# Mutating a nanobody against a dinoflagellate protein

The starting design is a 114-residue nanobody that sits against strands and neighbouring loops of its target, Altered inheritance of mitochondria protein 24, mitochondrial, from Dinophyceae.

Target sequence, possibly a single domain: MPFVGLYVKAELENVAKIEFAETTDWTLDVQQSSSDEIRERITINGQEEFEVPNSKGTANFIVKFEGAKAFSTMNMVVAGRKELKDMKTLKGVTLGVYPESAEGKMSLVAIFDCRGAEPCKWYPVGPFTVTSKGGKVFQDVDLSDEDGWCEYDEGSEMSVMISGVGFEFKVVK

Starting nanobody: QVQLVESGGGLVQAGGSLRLSCAASGSISSFNQMGWYRQAPGKQRELVAAIFRSGSTDYADSVKGRFTLSRDNAKNTVYLQMNSLKPEDTAVYYCNVQDYLQYWGQGTQVTVSS

The predicted pose of the binder on its target:
Amino acid sequence: MPFVGLYVKAELENVAKIEFAETTDWTLDVQQSSSDEIRERITINGQEEFEVPNSKGTANFIVKFEGAKAFSTMNMVVAGRKELKDMKTLKGVTLGVYPESAEGKMSLVAIFDCRGAEPCKWYPVGPFTVTSKGGKVFQDVDLSDEDGWCEYDEGSEMSVMISGVGFEFKVVK
Amino acid sequence: QVQLVESGGGLVQAGGSLRLSCAASGSISSFNQMGWYRQAPGKQRELVAAIFRSGSTDYADSVKGRFTLSRDNAKNTVYLQMNSLKPEDTAVYYCNVQDYLQYWGQGTQVTVSS
């Protein structure tokens, strides 16, 4: 039962937090656990449930890899799940948030329950929510531009910038 | 099951244009990807252009600026406008749609003569 964590890092200027709402579309490449077959830029959204064919279960994402006998699935893992209790990797972490205190460091933002498929790439296309240090909220943020994201908080007279966005997938223990 | 109907391939002189169409049948209201791949003789199949559920697009470097992918959601159809064609664009072009399963068209030959 592998839980796979998405860790994000970013360089922040005048940013209080980046939020990945429960309605976030997570755009990922996913690889079959037992081969080199990849499905590129699939979408997982924790608010969407699909019936698994020939099964009683549901999942946030379903795929059948070429030649596979069964469907592979992925589900978003919500905070408060029993399996997450006492995990060291969740100490000081709020799922769905990259806080200012994590700036420049990898911080866990999402967890996927993976069955037969594993994420291997993240596309930060959004839409995300960014809150400036001045309290201005920017909606519909896309962080995929390699040159970064930059806006102006007029009320606080500050530039608000995010750059150097990186990611890592790791099994969560 | 999704059926794909491709059209628009053919023979064209270098510098010319072609427009490929791929209509998807069936109920694919939440597909993850629609697009085009191509395979030239002796080469592996490669992505040419795709549009993803997010609305983002991806193009192979070799076709950027010359090819344009568009989508008509009401008709479940994608189009590939191919301008400034070069002999190296010669290949069989395959429509691809991904939902739970991956679906491929039969392929349409595009031949660009010098």

All structures and outcomes here are computed, not measured. Numbering runs sequentially along each chain, without an antibody scheme.

In the binder's CDR1, N32 rests against target I42 and hydrogen-bonds to the backbone of T43. In CDR2, F52 and D58 lie against target R41, D58 forming a salt bridge, while R53 meets target T43 and pairs with E48. In CDR3, Y100 contacts target F50, P53, I62 and F71 and shares a backbone hydrogen bond with K64. Binder L101 lies against target K64 and F71.

## N32R, R53Q, D99Q

Problem: Explain what N32R, R53Q and D99Q do to binding.

Solution: They greatly impair predicted binding, leaving no reliable pose. Losing N32's bond to target T43 or R53's salt bridge to target E48 could be responsible, but the mutations are not separated.

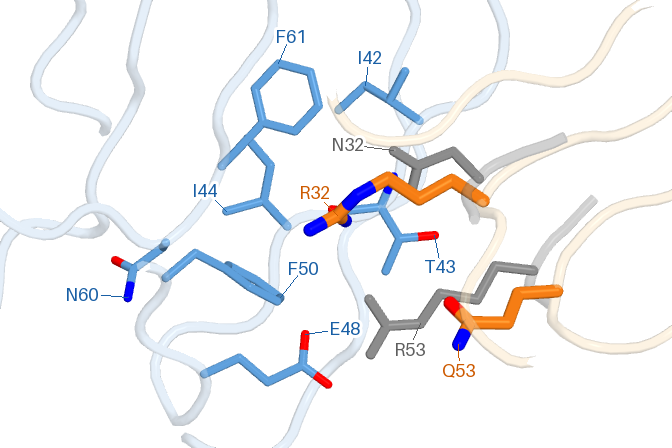
N32R and R53Q overlaid on the earlier pose near target T43 and E48, with old side chains gray, new ones orange and target residues blue. These views use one predicted model apiece and draw its polar contacts as dashes; a bond that most other predictions lack is treated as absent in the text.

## Q33R, F52Y, R53P

Problem: State how Q33R, F52Y and R53P alter the interaction.

Solution: The predicted interaction is sharply diminished, and the binder's placement is uncertain. Proline cannot pair with target E48 and may distort CDR2, though either accompanying mutation could contribute.

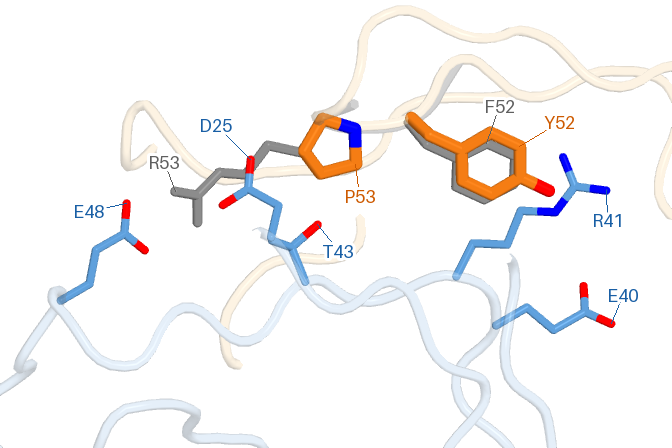
F52Y and R53P overlaid on the earlier pose near target R41, T43 and E48.

## N32S, F52Y, Y100F

Problem: Does the N32S, F52Y, Y100F variant bind less or more avidly than the best design so far?

Solution: Far less avidly, by prediction. Side chains touching target I42, R41 and I62 change together, and no dependable pose shows which matters.

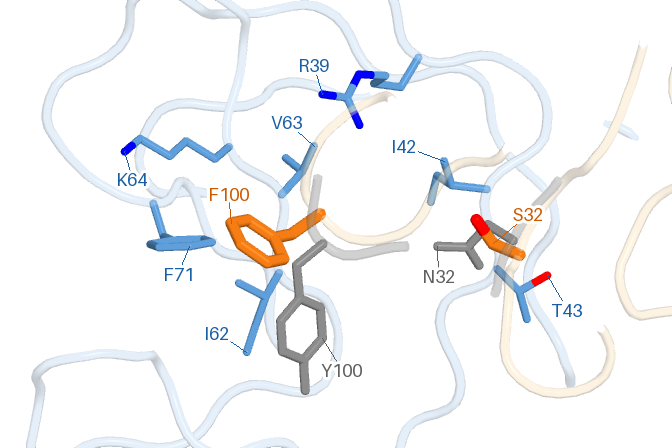
Y100F and N32S overlaid on the earlier pose near target I42, I62 and F71.

## F52D

Problem: Explain what F52D does to binding.

Solution: It severely impairs modelled binding, with no trustworthy pose. An acid might seem suited to target R41, but its charge apparently cannot replace the ring's packing against that arginine.

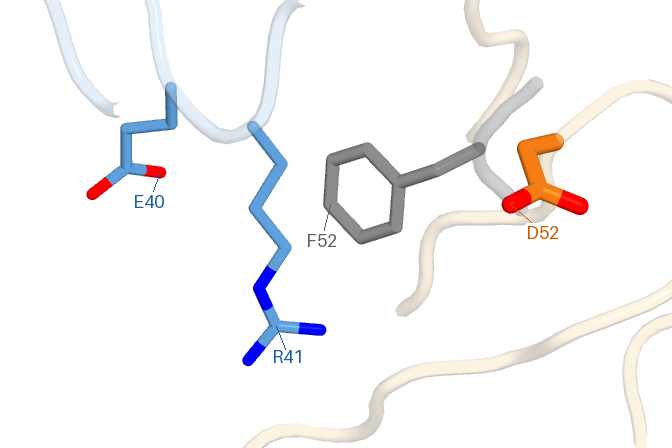
F52D beside target E40 and R41.

## S54F, D99N, Q102G

Problem: State how S54F, D99N and Q102G alter the interaction.

Solution: The computed interaction is greatly diminished, and no convincing pose emerges. The original residues only graze the target, so their contacts do not explain the loss.

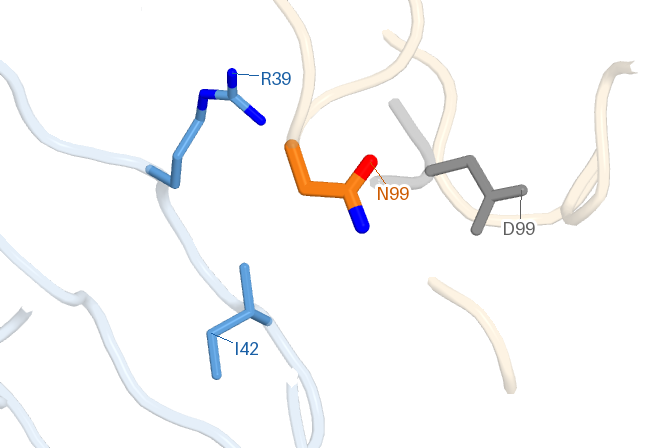
D99N overlaid on the earlier pose near target R39 and I42.

## N32S

Problem: Does the N32S variant bind less or more avidly?

Solution: It is predicted to bind far less avidly and cannot be placed reliably. Serine is polar but shorter than asparagine, and probably cannot both reach the target's T43 backbone and cover I42.

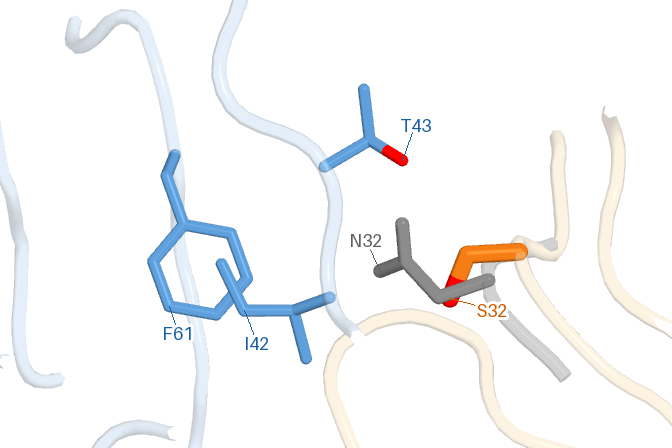
N32S overlaid on the earlier pose near target I42, T43 and F61.

## S30L, F52D, T57I

Problem: Explain what S30L, F52D and T57I do to binding.

Solution: They impair predicted binding, although D52 forms a salt bridge with target R41 and binder Q33 bonds to the target's E40 backbone. L30 merely brushes target E48, and I57 makes no lasting contact. Even with its charge paired, aspartate seems a poor substitute for the ring.

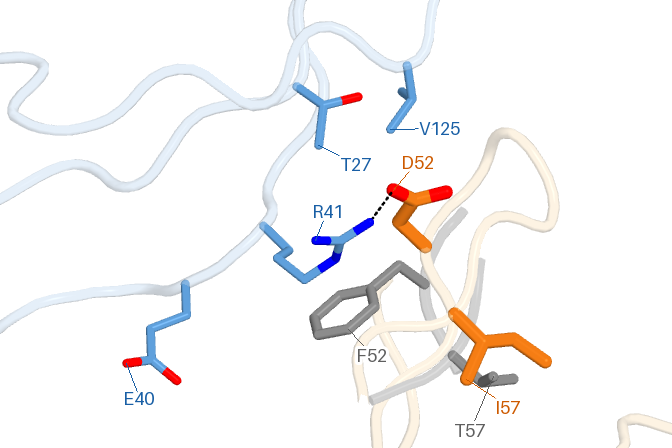
F52D and T57I with target T27, E40, R41 and V125.

## F52W

Problem: State how F52W alters the interaction.

Solution: The modelled interaction is greatly diminished, with no dependable pose. Aromatic character alone is insufficient: tryptophan's double ring may be too bulky beside target R41.

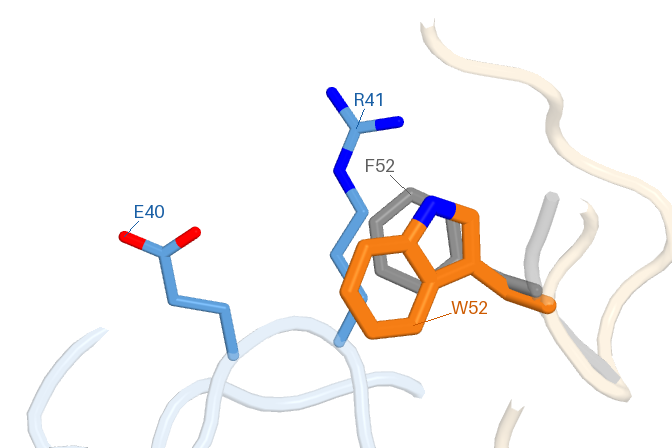
F52W beside target E40 and R41.

## T57W

Problem: Does the T57W variant bind less or more avidly?

Solution: About equally avidly, by prediction. Both side chains only skim target R41, so the extra bulk appears to find nothing useful. The starting design remains the best design so far.

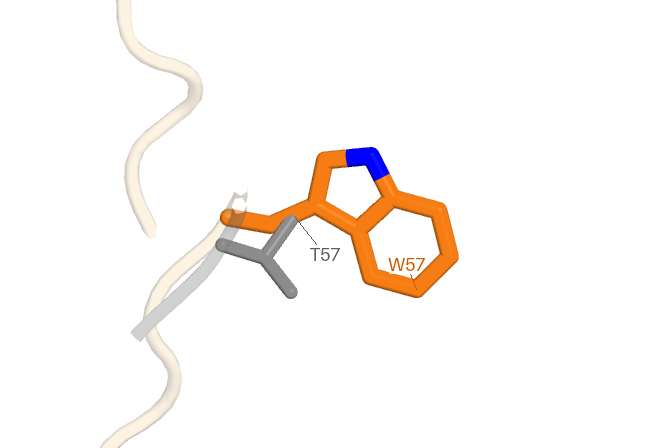
T57W, with no target residue close enough to draw.

## Q33N

Problem: Explain what Q33N does to binding.

Solution: It enhances predicted binding and is carried forward. Q33 only grazes target E40, whereas N33 hydrogen-bonds to the target's R41 backbone. Binder Y37 also gains a bond to target E40, and binder S56 meets target V125 and bonds to D142. The shorter amide may let the binder settle differently.

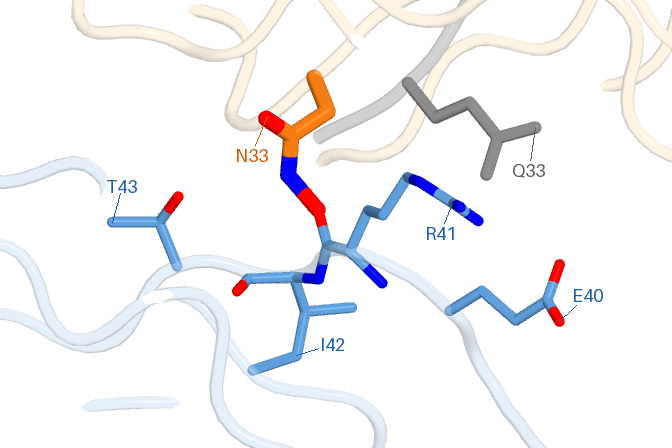
Q33N beside target E40, R41, I42 and T43.

## S29F, N32Y, R53S

Problem: State how S29F, N32Y and R53S alter the interaction.

Solution: The predicted interaction is sharply diminished, leaving the pose uncertain. Serine cannot keep R53's salt bridges, here to target D25 and E48, and tyrosine may crowd target T43, where N32 rests. Neither explanation is isolated.

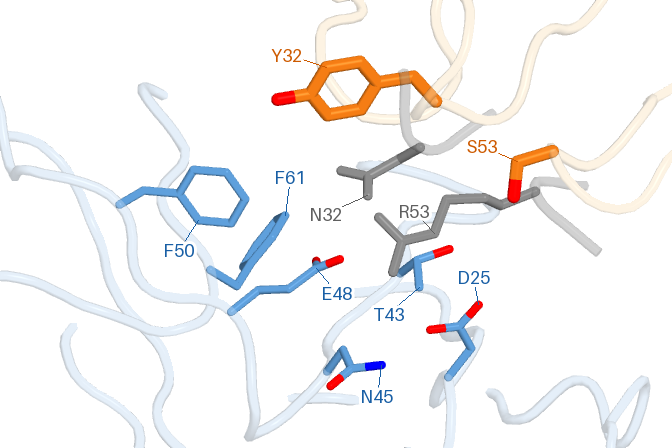
R53S and N32Y overlaid on the earlier pose near target D25, T43 and E48.

## Y100M, L101V, Q102A

Problem: Does the Y100M, L101V, Q102A variant bind less or more avidly?

Solution: More avidly, by prediction, and all three mutations are kept. In the preceding best design, Y100 lies only against target I62. M100 reaches target P53, I62 and F71 and restores the backbone bond with K64. V101 remains peripheral, and A102 retains contact with target R39. Flexible methionine plausibly suits this hydrophobic patch, though its neighbours may share the credit.

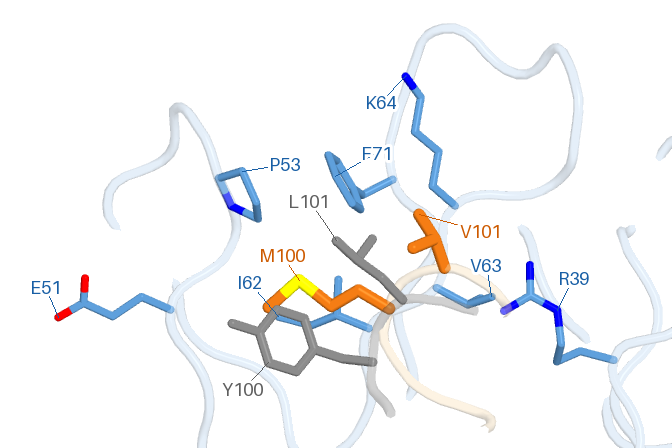
Y100M and L101V with target P53, I62, K64 and F71.

## D58G

Problem: Explain what D58G does to binding.

Solution: It greatly impairs computed binding, and no reliable pose remains. Glycine removes the salt bridge to target R41, offers no side chain in exchange and may loosen the binder's backbone.

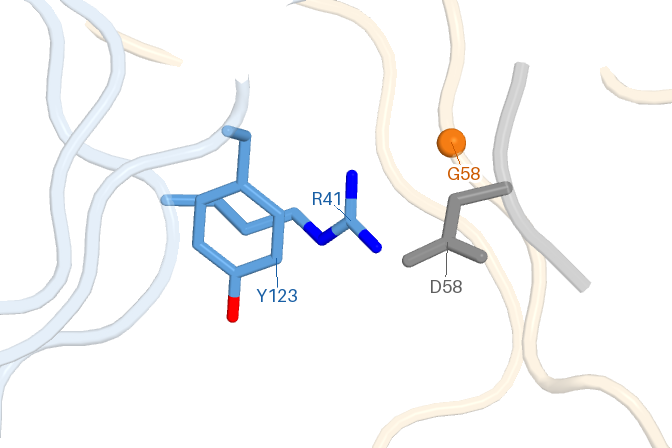
D58G near target R41 and Y123.

## N33Q

Problem: State how N33Q alters the interaction.

Solution: The predicted interaction is enhanced, and the reversal is kept. Glutamine now bonds to the backbones of both target E40 and R41, where asparagine reaches only R41. Binder D58 gains contact with target V125, and binder Q98 bonds to target R39. The preferred amide length apparently depends on CDR3, which has changed since Q33N.

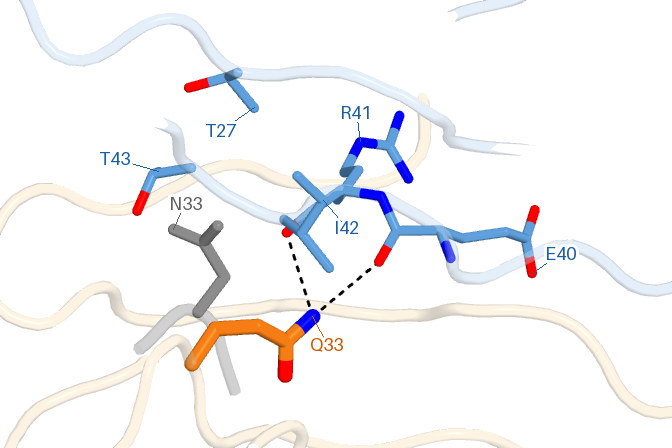
N33Q beside target E40, R41 and I42.

## F52Y, D58Y, Y59S

Problem: Does the F52Y, D58Y, Y59S variant bind less or more avidly?

Solution: It is expected to bind more avidly and becomes the best design so far. Y52 keeps contact with target T43 and trades packing against T27 and R41 for a bond to the R41 backbone. Y58 lies against target R41 without the former salt bridge or V125 contact, and S59 has no lasting contact.

Elsewhere, binder S30 meets target F50, and N32 adds a bond to target T43. Binder R53 loses packing against target E48 and S54 its bond to target D25, but a like-charge approach between binder D61 and target E146 also disappears. This variant alone cannot apportion the gain.

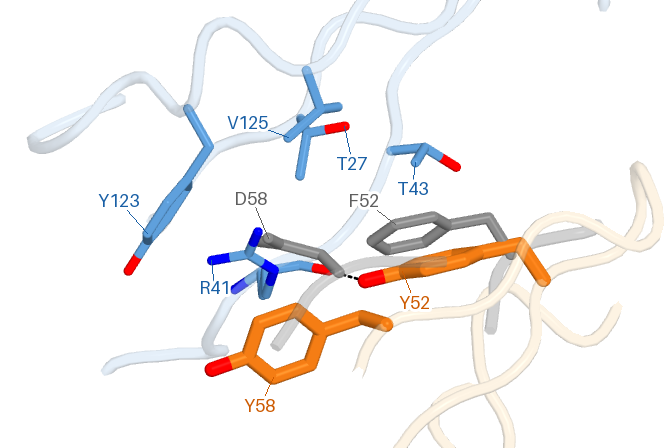
F52Y and D58Y with target T27, R41, T43 and V125.

## S30D, Y52F, D99L

Problem: Explain what S30D, Y52F and D99L do to binding.

Solution: They leave predicted binding about unchanged and are not kept. D30 loses contact with target F50, N32 loses one bond to target T43, and position 99 stays marginal. F52 replaces the bond to the target's R41 backbone with packing against that residue, suggesting that either ring can serve.

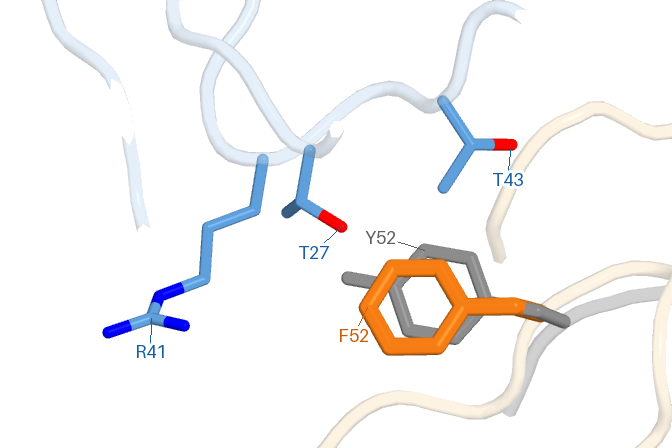
Y52F beside target T27, R41 and T43.

## Y58D

Problem: State how Y58D alters the interaction.

Solution: The modelled interaction is greatly diminished, although the salt bridge to target R41 returns. Binder Y52 and A102 gain packing, but N32, Y52 and Q98 lose hydrogen bonds to target T43, R41 and R39, respectively. This single mutation shows tyrosine is preferred here, perhaps because a ring against the arginine keeps the surrounding bonds aligned.

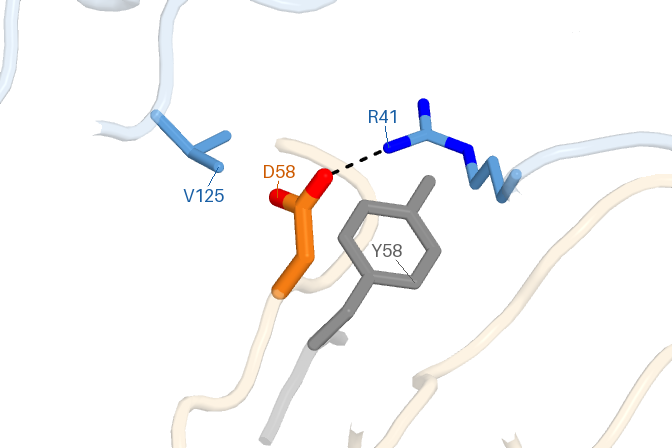
Y58D near target R41 and V125.

## N32M

Problem: Does the N32M variant bind less or more avidly?

Solution: Far less avidly, by prediction. Methionine reaches target F50 but gives up contact with I42 and the bonds to T43, while binder S30 loses its own F50 contact. As with serine, the likely lesson is that this site needs asparagine's particular reach and polarity.

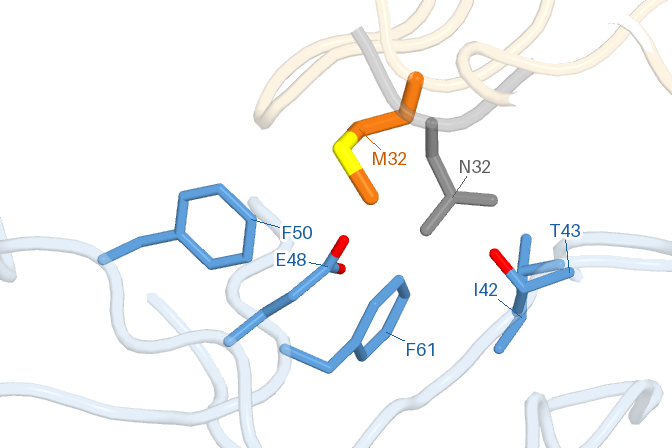
N32M with target I42, T43 and F50.

## What this target wants

The best design overall carries F52Y, D58Y, Y59S, Y100M, L101V and Q102A. It has a confidently modelled interface and is predicted to bind far better than the start.

Final sequence: QVQLVESGGGLVQAGGSLRLSCAASGSISSFNQMGWYRQAPGKQRELVAAIYRSGSTYSADSVKGRFTLSRDNAKNTVYLQMNSLKPEDTAVYYCNVQDMVAYWGQGTQVTVSS

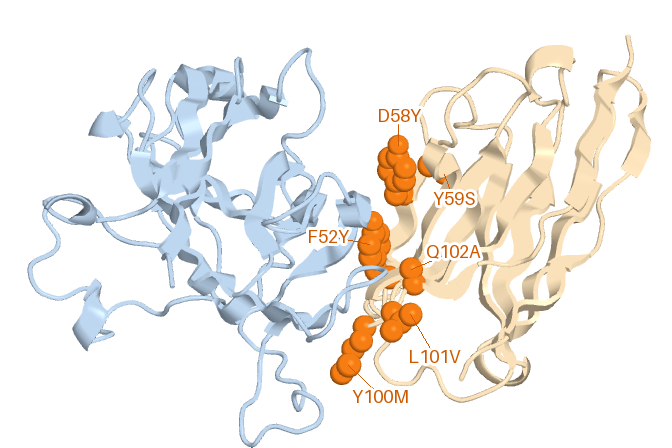
The whole final complex, with the target pale blue, the binder pale orange and side chains that differ from the start as orange spheres.

The predictions favor hydrogen bonds along the target strand from R39 to T43, supplied by binder N32, Q33, Y37, Y52 and Q98. Position 32 wants asparagine, while the best amide at 33 depends on context. Around target R41, which framework L47 also touches, they favor phenylalanine or tyrosine at 52 and tyrosine at 58.

Beyond that strand, the favored design pairs binder R53 with target E48 and sets hydrophobic M100 against target P53, I62 and F71, with a backbone bond to K64. Neither binder position is tested alone.

The predictions argue against serine or methionine at 32, aspartate or tryptophan at 52, and glycine or a return to aspartate at 58. Beside this target's R41, they favor a suitably sized ring over an opposite charge.